# A nanobody against a Clostridium DUF1858 protein

Our target is a DUF1858 domain-containing protein from Clostridium.

Target sequence: MKNILDMNKTIYDLCKENFTLRERLKNIGFEDIANDKMLNTVGRIMTIPKGAKIKGYDINEVKEKLIKEGYYIV

Starting nanobody, numbered sequentially along the chain: QVQLVESGGGLVQAGGSLRLSCVVSGSVGRVIAMGWYRQAPGKQRELVAAIYSDDEKSYVDSVKGRFTISKDNAKKTVYLQMNSLKPEDTADYFCNLVYLRGPLKDVWGQGTQVTVSS

Predicted complex (target, then binder):
């Protein structure tokens, strides 16, 4: 399966494995991590749950948006 | 202004140990994490270890069991204890700080060289 998102993986690794995820993350409020510069630094140490907590997002809402886009959350 | 100063690098025999230090100076916002990266000649810079503000730690597989990241909040210092060093650990080691000041931002130190001879 090409649409699996392991919540324990870094945002860098997820975007490397899922080419379109980067744009999805920008659209749901992760632009300061998913951009070209920050993905290679902050993205290598940040996970989606950690990023959501830092930004004050509800992780369940973030997961629901990703599931609606066809991703499987693990 | 935020500045990072690494120290503790040097020449060491295979099997030896080194302790790297990274001192943070200046006014930071909310610190999210600090990490150590390394860059060997002709290679891309890679993450080695990270420590988060909540003391959670992560390591790349090739250093697990040999390297330990830690911090001393009173001294604003992050350490990398490197044991059982191998020639393939030879690289420039860089400290990175991730902080929240509006958006997330990062800053790099200047690096410290580690050379492991056989």
């Amino acid at each position: 399966m090409k649409n699996i998102l392991d919540m324990n993986k870094t945002i860098y690794d997820l975007c490397k494995e899922n080419f379109t995820l980067r744009e999805r993350l920008k659209n749901i409020g992760f632009e300061d991590i998913a951009n070209d510069k920050m993905l290679n630094t902050v993205g290598r140490i940040m996970t989606i749950p950690k990023g959501a907590k830092i930004k004050g997002y509800d992780i369940n809402e973030v997961k629901e948006k990703l599931i609606k886009e066809g991703y499987y959350i693990v | 202004q935020v500045q990072l100063v690494e120290s503790g690098g040097g020449l060491v025999q295979a099997g030896g140990s080194l302790r790297l230090s990274c001192v943070v100076s200046g006014s930071v916002g909310r610190v999210i994490a600090m990490g150590w990266y390394r860059q060997a000649p002709g290679k891309q810079r890679e993450l080695v270890a990270a420590i988060y503000s909540d003391d959670e730690k992560s390591y790349v597989d090739s250093v697990k069991g040999r390297f330990t990241i830690s911090k001393d909040n009173a001294k604003k210092t992050v350490y990398l204890q490197m044991n059982s060093l191998k020639p393939e650990d030879t690289a420039d080691y860089f400290c990175n700080l991730v902080y929240l000041r509006g958006p997330l931002k990062d800053v790099w130190g200047q690096g410290t060289q580690v050379t492991v001879s056989s």

Every structure and binding outcome here is predicted by computation, not measured.

## CDR2 and CDR3 at the target's Lys50 and Asp32

We begin with Glu56Gln in the binder's CDR2, where the glutamate forms a salt bridge with the target's Lys50. The thing to know about this substitution is that it leaves the predicted interaction about the same. Glutamine only grazes the lysine, so this bridge seems dispensable. We keep the starting design as the parent sequence, the best so far.

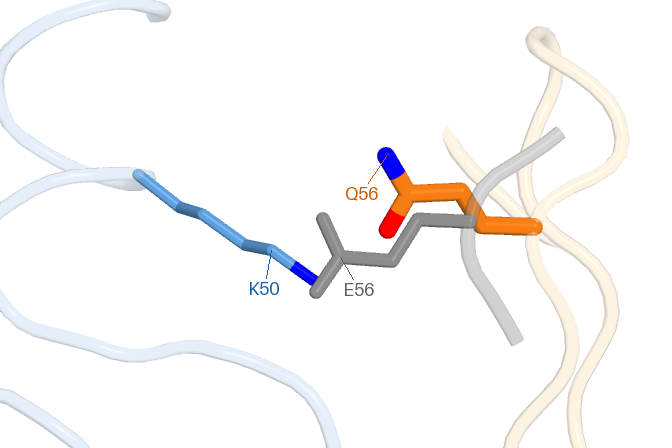
Glu56Gln beside Lys50, with the old side chain gray, the new one orange and target residues blue. Here and below, any dashes link polar atoms that lie close in one sampled model; the discussion ignores those that don't recur across predictions.

Next comes Leu104Lys in CDR3. The leucine rests against the target's Asp32 and Ile33, and its backbone hydrogen-bonds to Asp32. Predicted affinity after this substitution: sharply reduced. No reliable pose emerges, and we discard the variant. Despite the nearby aspartate, this spot probably needs a nonpolar side chain.

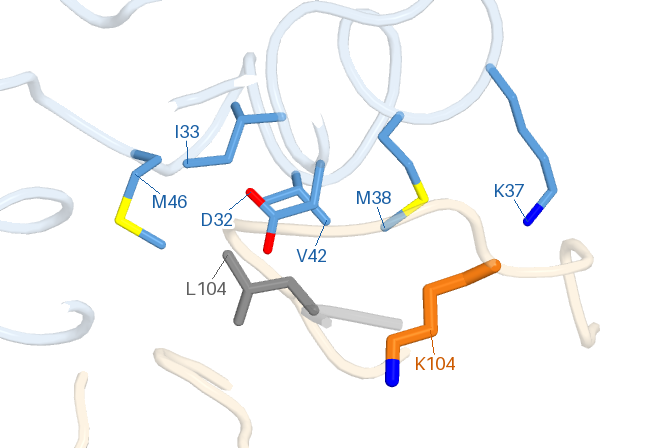
Leu104Lys laid onto the parent pose, with target residues including Asp32, Ile33, Val42 and Met46.

The binder is now altered by Glu56Asp, again at the bridge to the target's Lys50. Its modelled grip stays much as it was. The shorter acid still reaches the lysine, and the parent sequence stands.

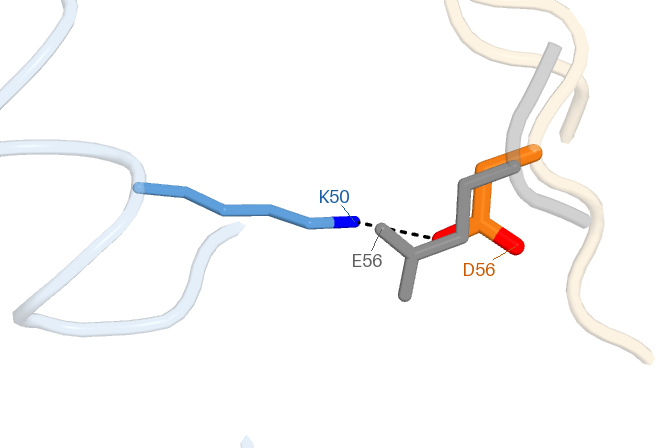
Glu56Asp with the target's Lys50.

Asp54Gln replaces CDR2's other salt-bridge partner for the target's Lys50. The change barely alters predicted affinity and is not kept. Glutamine finds no lasting contact. Perhaps either acid can go while the other remains.

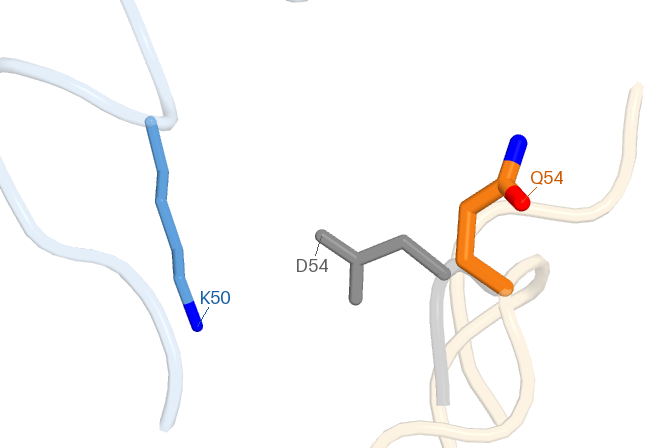
Asp54Gln with the target's Lys50.

Leu104Phe takes us back to the leucine lying on the target's Asp32 and Ile33. The thing to know here is that it greatly strengthens the predicted interaction. Phenylalanine keeps the old contacts, backbone hydrogen bond included, and also reaches the target's Val42, Met46, Ile54 and Lys55. The ring appears to fill a largely hydrophobic pocket that leucine only partly occupies. This variant becomes the parent sequence.

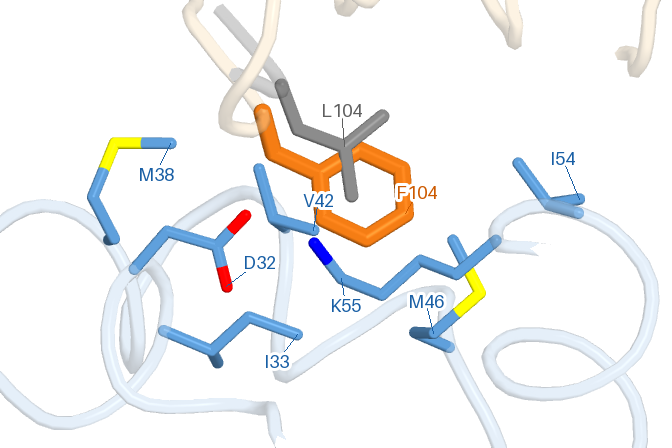
Leu104Phe among the target's Asp32, Ile33, Met38, Val42, Met46, Ile54 and Lys55.

Tyr52Phe removes a hydroxyl in CDR2. The tyrosine lies against the target's Ile45 and Lys50 and hydrogen-bonds to the Ile45 backbone. Computed affinity afterward: improved. The ring loses that bond but adds the target's Met46, while the binder's Asp54 and Glu56 engage Lys50. Freed of its hydroxyl, it may settle better onto this nonpolar patch. We carry Phe52 forward.

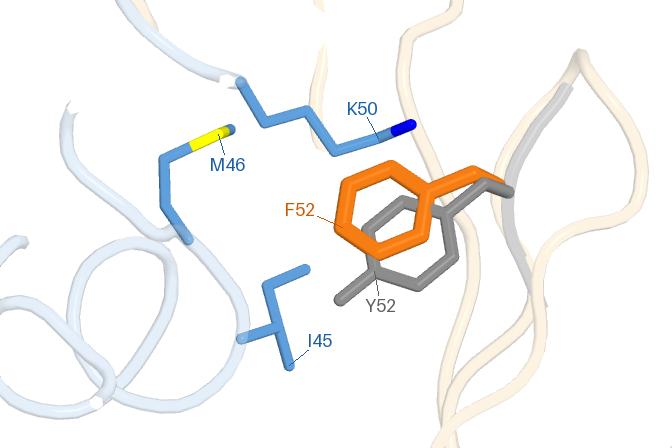
Tyr52Phe with the target's Ile45, Met46 and Lys50.

## Along the target's Ile54, Ile45 and Thr41

The next variant pairs Ile32Leu in CDR1 with Leu100Phe in CDR3. The binder's Ile32 sits against the target's Ile54, which Leu100 just brushes. The modelled grip is greatly loosened, and we keep neither. Leu32 still meets Ile54, and Phe100 contacts both Ile54 and Lys55, so added contact is no guarantee of improvement. This variant alone cannot tell us which substitution is responsible.

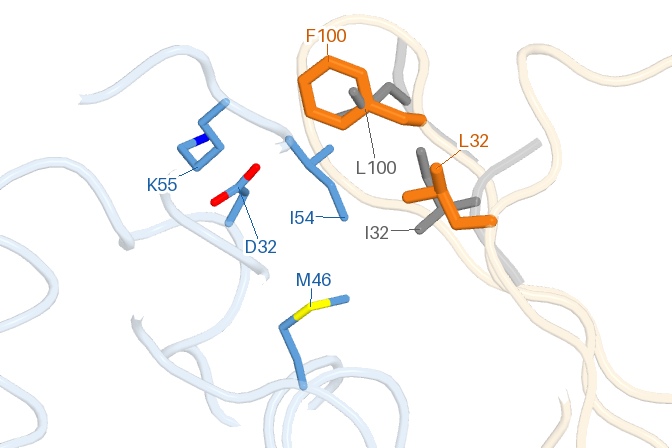
Leu100Phe and Ile32Leu with the target's Asp32, Met46, Ile54 and Lys55.

Now take Ala50Tyr in CDR2 with Pro103Gly in CDR3. The alanine touches the target's Ile45, and the proline its Asp32. Together, the changes hardly alter predicted affinity, so the parent sequence stays. Tyrosine remains on Ile45, while glycine nearly lets go of Asp32. Both positions may be tolerant, or their effects may cancel.

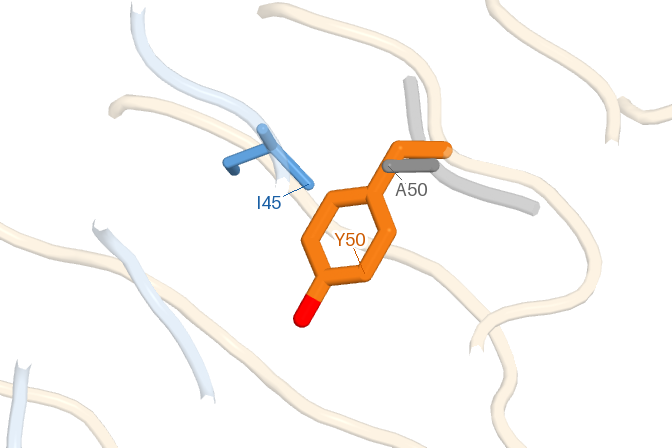
Ala50Tyr with the target's Ile45.

Val98Ile and Asp106Thr both lie in CDR3. The valine contacts the target's Val42, while the aspartate forms a salt bridge with its Lys37, hydrogen-bonds to Thr41 and leans on Met38. What to know about this pair is that it strengthens the predicted interaction, and both join the parent sequence. Isoleucine spans Val42 and Ile45, and threonine keeps only Met38. Better nonpolar packing may outweigh the lost polar bonds, though we cannot credit either substitution separately.

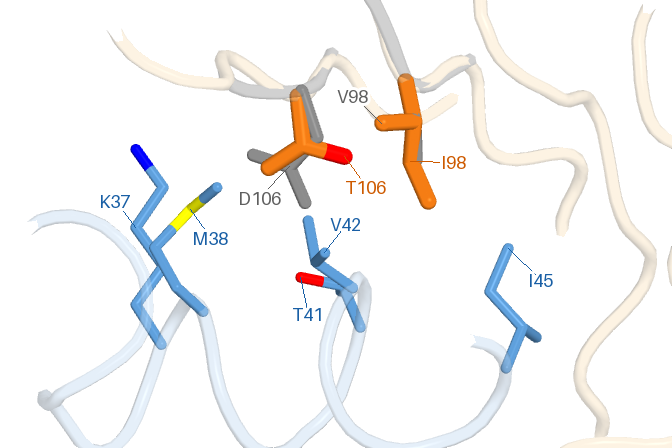
Asp106Thr and Val98Ile with the target's Lys37, Met38, Thr41, Val42 and Ile45.

Phe52Arg replaces the ring lying across the target's Ile45, Met46 and Lys50. Expected affinity after the substitution: reduced. Arginine holds on to Lys50 alone, bringing like charges together, and the binder's Leu47 and Ala50 also lose Ile45. Repulsion and lost packing probably both contribute, so Phe52 stays.

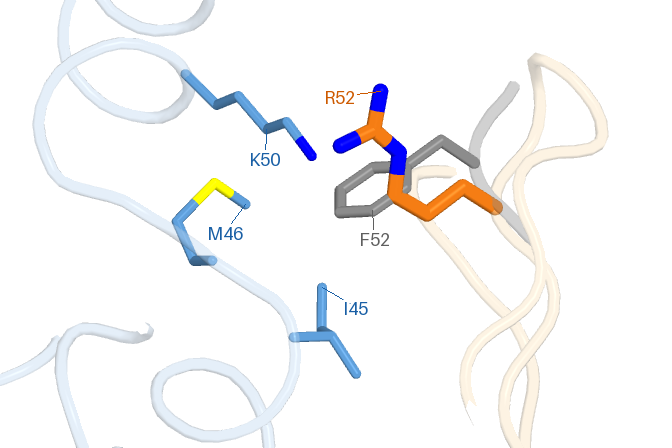
Phe52Arg with the target's Ile45, Met46 and Lys50.

The binder's CDR3 is next altered by Asn96His and Leu100Asn, at residues that only skim the target's Thr41 and Ile54, respectively. Its predicted grip is loosened, and we drop the pair. Histidine settles against Thr41, but Asn100 has no stable partner. The binder's Phe104 loses the target's Met46, Pro103 loses Asp32, and Arg30 loses a hydrogen bond to the Ile54 backbone. Even marginal residues may help position the loops.

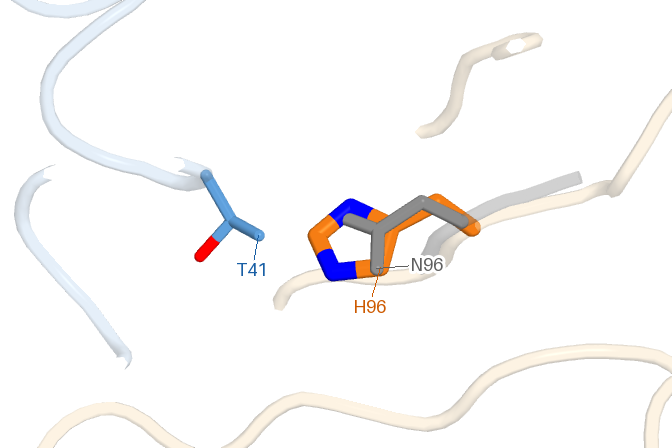
Asn96His with the target's Thr41.

Ser58Ile changes a CDR2 residue with no consistent target contact. It makes little difference to computed affinity and is not retained. Isoleucine does reach the target's Ile45, but more packing here apparently adds little.

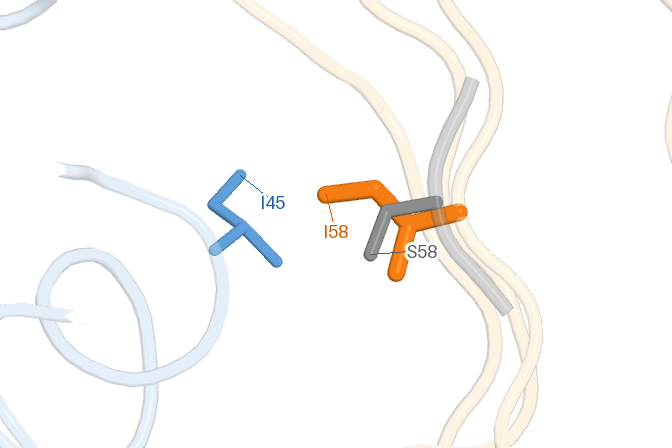
Ser58Ile with the target's Ile45.

## CDR1 and the target's Ile54

Arg30Met now comes with Ile32Leu, both in CDR1. The arginine hydrogen-bonds to the backbone of the target's Ile54, and the isoleucine rests on that same residue. The thing to know is that the pair greatly weakens the predicted interaction, so we set it aside. Methionine cannot replace the hydrogen bond and makes no lasting contact, while Leu32 stays on Ile54. Either substitution could be at fault.

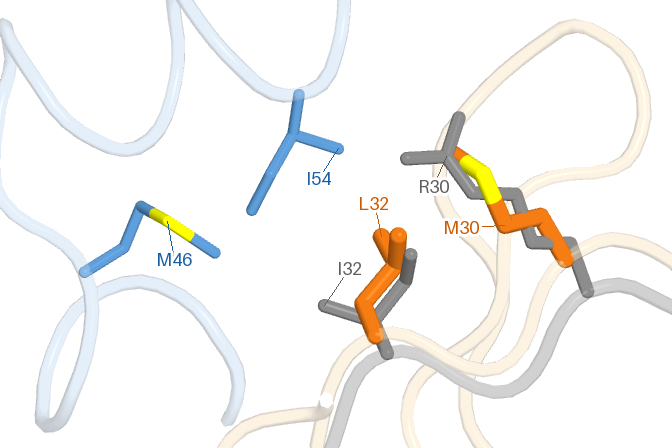
Ile32Leu and Arg30Met with the target's Met46 and Ile54.

Arg30Thr with Ile98Pro changes that same arginine, along with the CDR3 residue covering the target's Val42 and Ile45. Predicted affinity: much reduced. The variant has no dependable pose and is rejected. Proline may distort the base of CDR3, and threonine may be too short to reach the target's Ile54, but we cannot separate the effects.

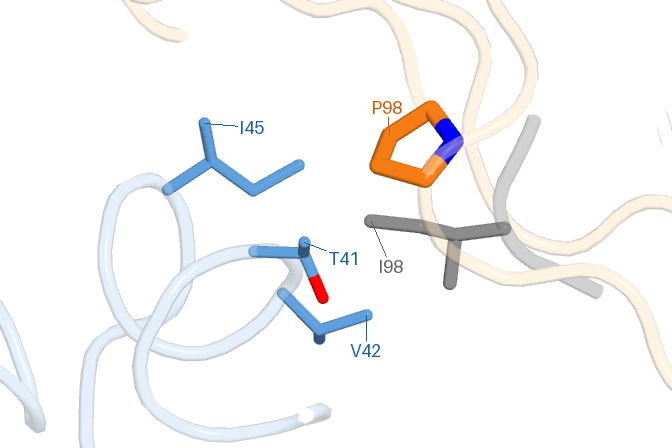
Ile98Pro with the target's Thr41, Val42 and Ile45.

Now the binder is altered by Ile32Leu alone, at its contact with the target's Ile54. Its modelled grip is greatly loosened, and Ile32 stays. Leucine still touches Ile54, but the binder's Arg30 loses its hydrogen bond, Ala50 loses the target's Ile45, and Phe52 loses Met46. Isoleucine branches closer to the backbone, and that shape may seat the neighboring residues. This substitution could by itself account for the results of both earlier pairs containing it.

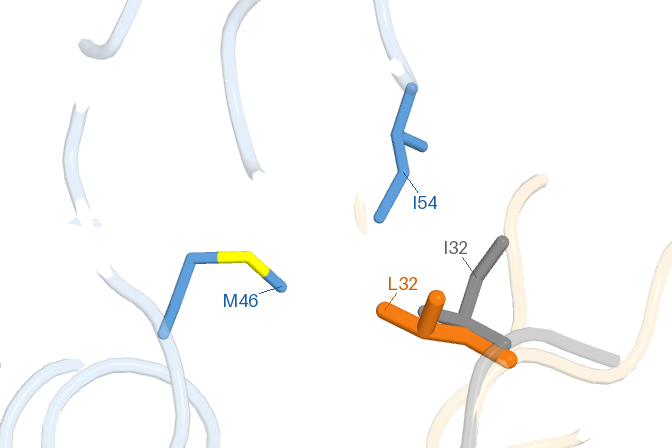
Ile32Leu with the target's Met46 and Ile54.

## CDR2 and the surface around the target's Ile45

Ser53Asp puts a charge in CDR2 where the serine has no regular target partner. The change leaves predicted affinity essentially as it was. Aspartate finds no partner either, probably lying too far away, and we keep the serine.

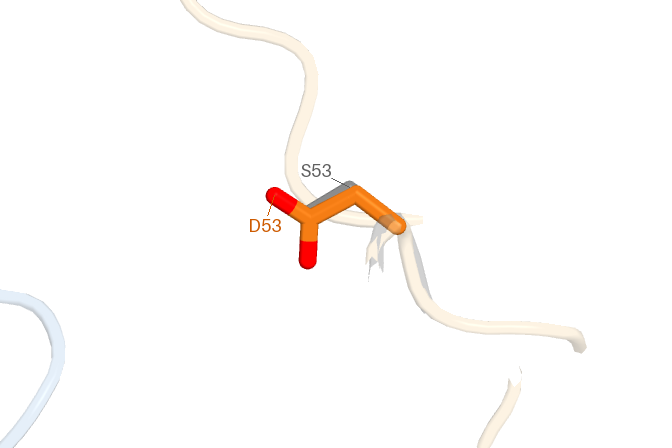
Ser53Asp, with no target residue near enough to be drawn.

Ala50Pro and Pro103Tyr revisit the binder residues touching the target's Ile45 and Asp32, respectively. The point to know is that they leave the predicted interaction roughly alone, so neither is adopted. Both contacts persist, and tyrosine adds a hydrogen bond to the target's Glu31, while the binder's Phe52 loses Met46. Gain and loss may offset each other.

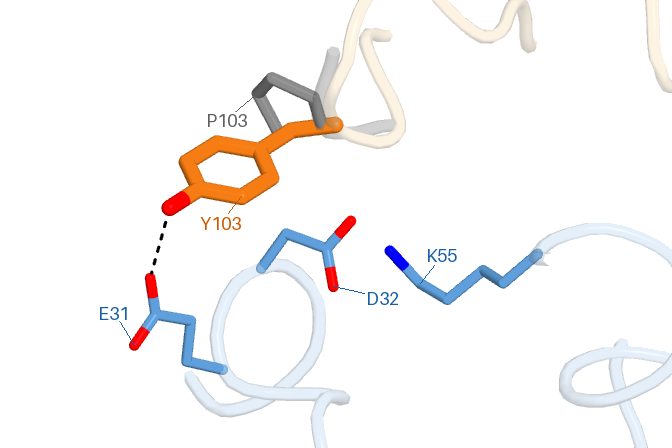
Pro103Tyr with the target's Glu31, Asp32 and Lys55.

Ala50Val enlarges the alanine resting on the target's Ile45. Computed affinity afterward: reduced, so Ala50 remains. Valine still touches Ile45, but the binder's Leu47 loses the target's Arg44, and Phe52 loses Met46. Size alone is an unlikely reason, since tyrosine and proline were tolerated here, albeit in pairs. The contacts do not clearly explain this result.

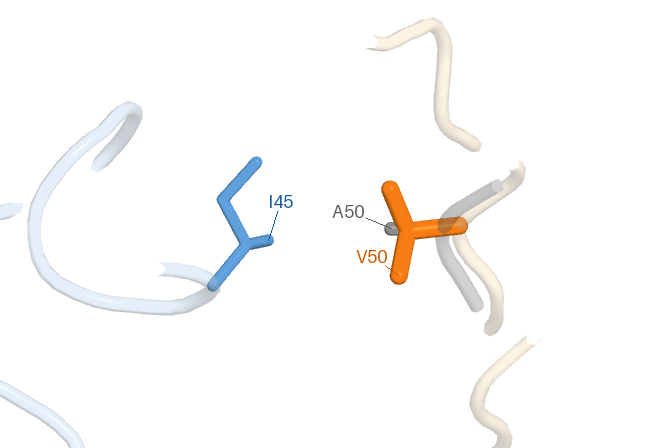
Ala50Val with the target's Ile45.

The binder is altered by Phe52Leu, replacing the ring that spans the target's Ile45, Met46 and Lys50. Its predicted grip is loosened, and we keep phenylalanine. Leucine touches only Lys50, while the binder's Ala50 loses Ile45 and Asp54 loses its salt bridge. Being nonpolar seems insufficient without the breadth of a ring.

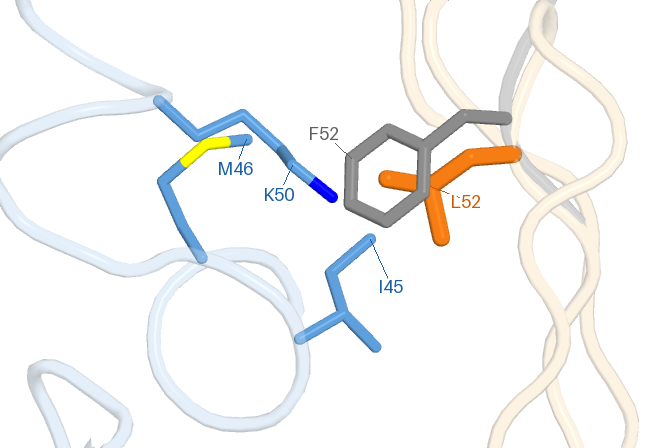
Phe52Leu with the target's Ile45, Met46 and Lys50.

## The whole interface

The best design overall carries Tyr52Phe, Val98Ile, Leu104Phe and Asp106Thr. It is predicted to bind far better than the starting nanobody, with a confidently modelled interface.

Final sequence: QVQLVESGGGLVQAGGSLRLSCVVSGSVGRVIAMGWYRQAPGKQRELVAAIFSDDEKSYVDSVKGRFTISKDNAKKTVYLQMNSLKPEDTADYFCNLIYLRGPFKTVWGQGTQVTVSS

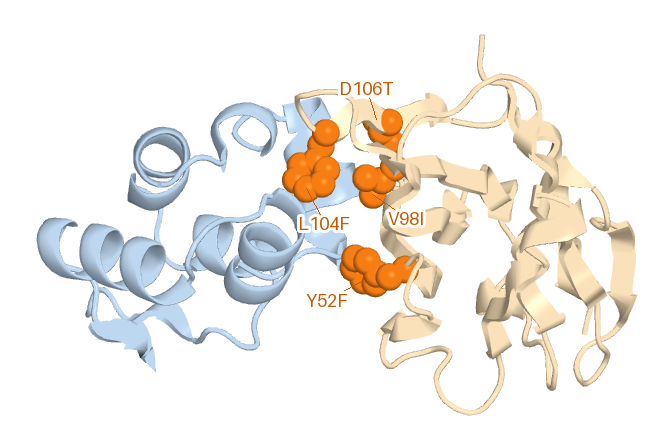
The final complex, target pale blue and binder pale orange, with side chains that differ from the start as orange spheres.

So what does this target want? The predictions favor well-shaped nonpolar side chains against its helices: phenylalanine at binder position 104 for the pocket lined by the target's Ile33, Val42, Met46 and Ile54, and phenylalanine at 52 across Ile45, Met46 and Lys50. They favor isoleucine at binder position 32, against the target's Ile54, and Ile98 with Thr106 as a pair over the target's Val42, Ile45 and Met38.

The binder's framework residues Tyr37, Leu47 and Trp108 complete the surface at the target's Thr41, Arg44 and Ile45, though they are never varied. The binder's Arg30 hydrogen bond looks worth keeping but is never tested alone. Salt bridges seem to matter less, as either binder acid facing the target's Lys50 can be replaced singly at little predicted cost.

In the binder, the predictions argue against a positive charge at 52 or 104, leucine at 32 or 52, and valine at 50, and less certainly against proline at 98. Above all, they favor side chains that fill the target's hydrophobic surface while leaving their neighbors' contacts in place.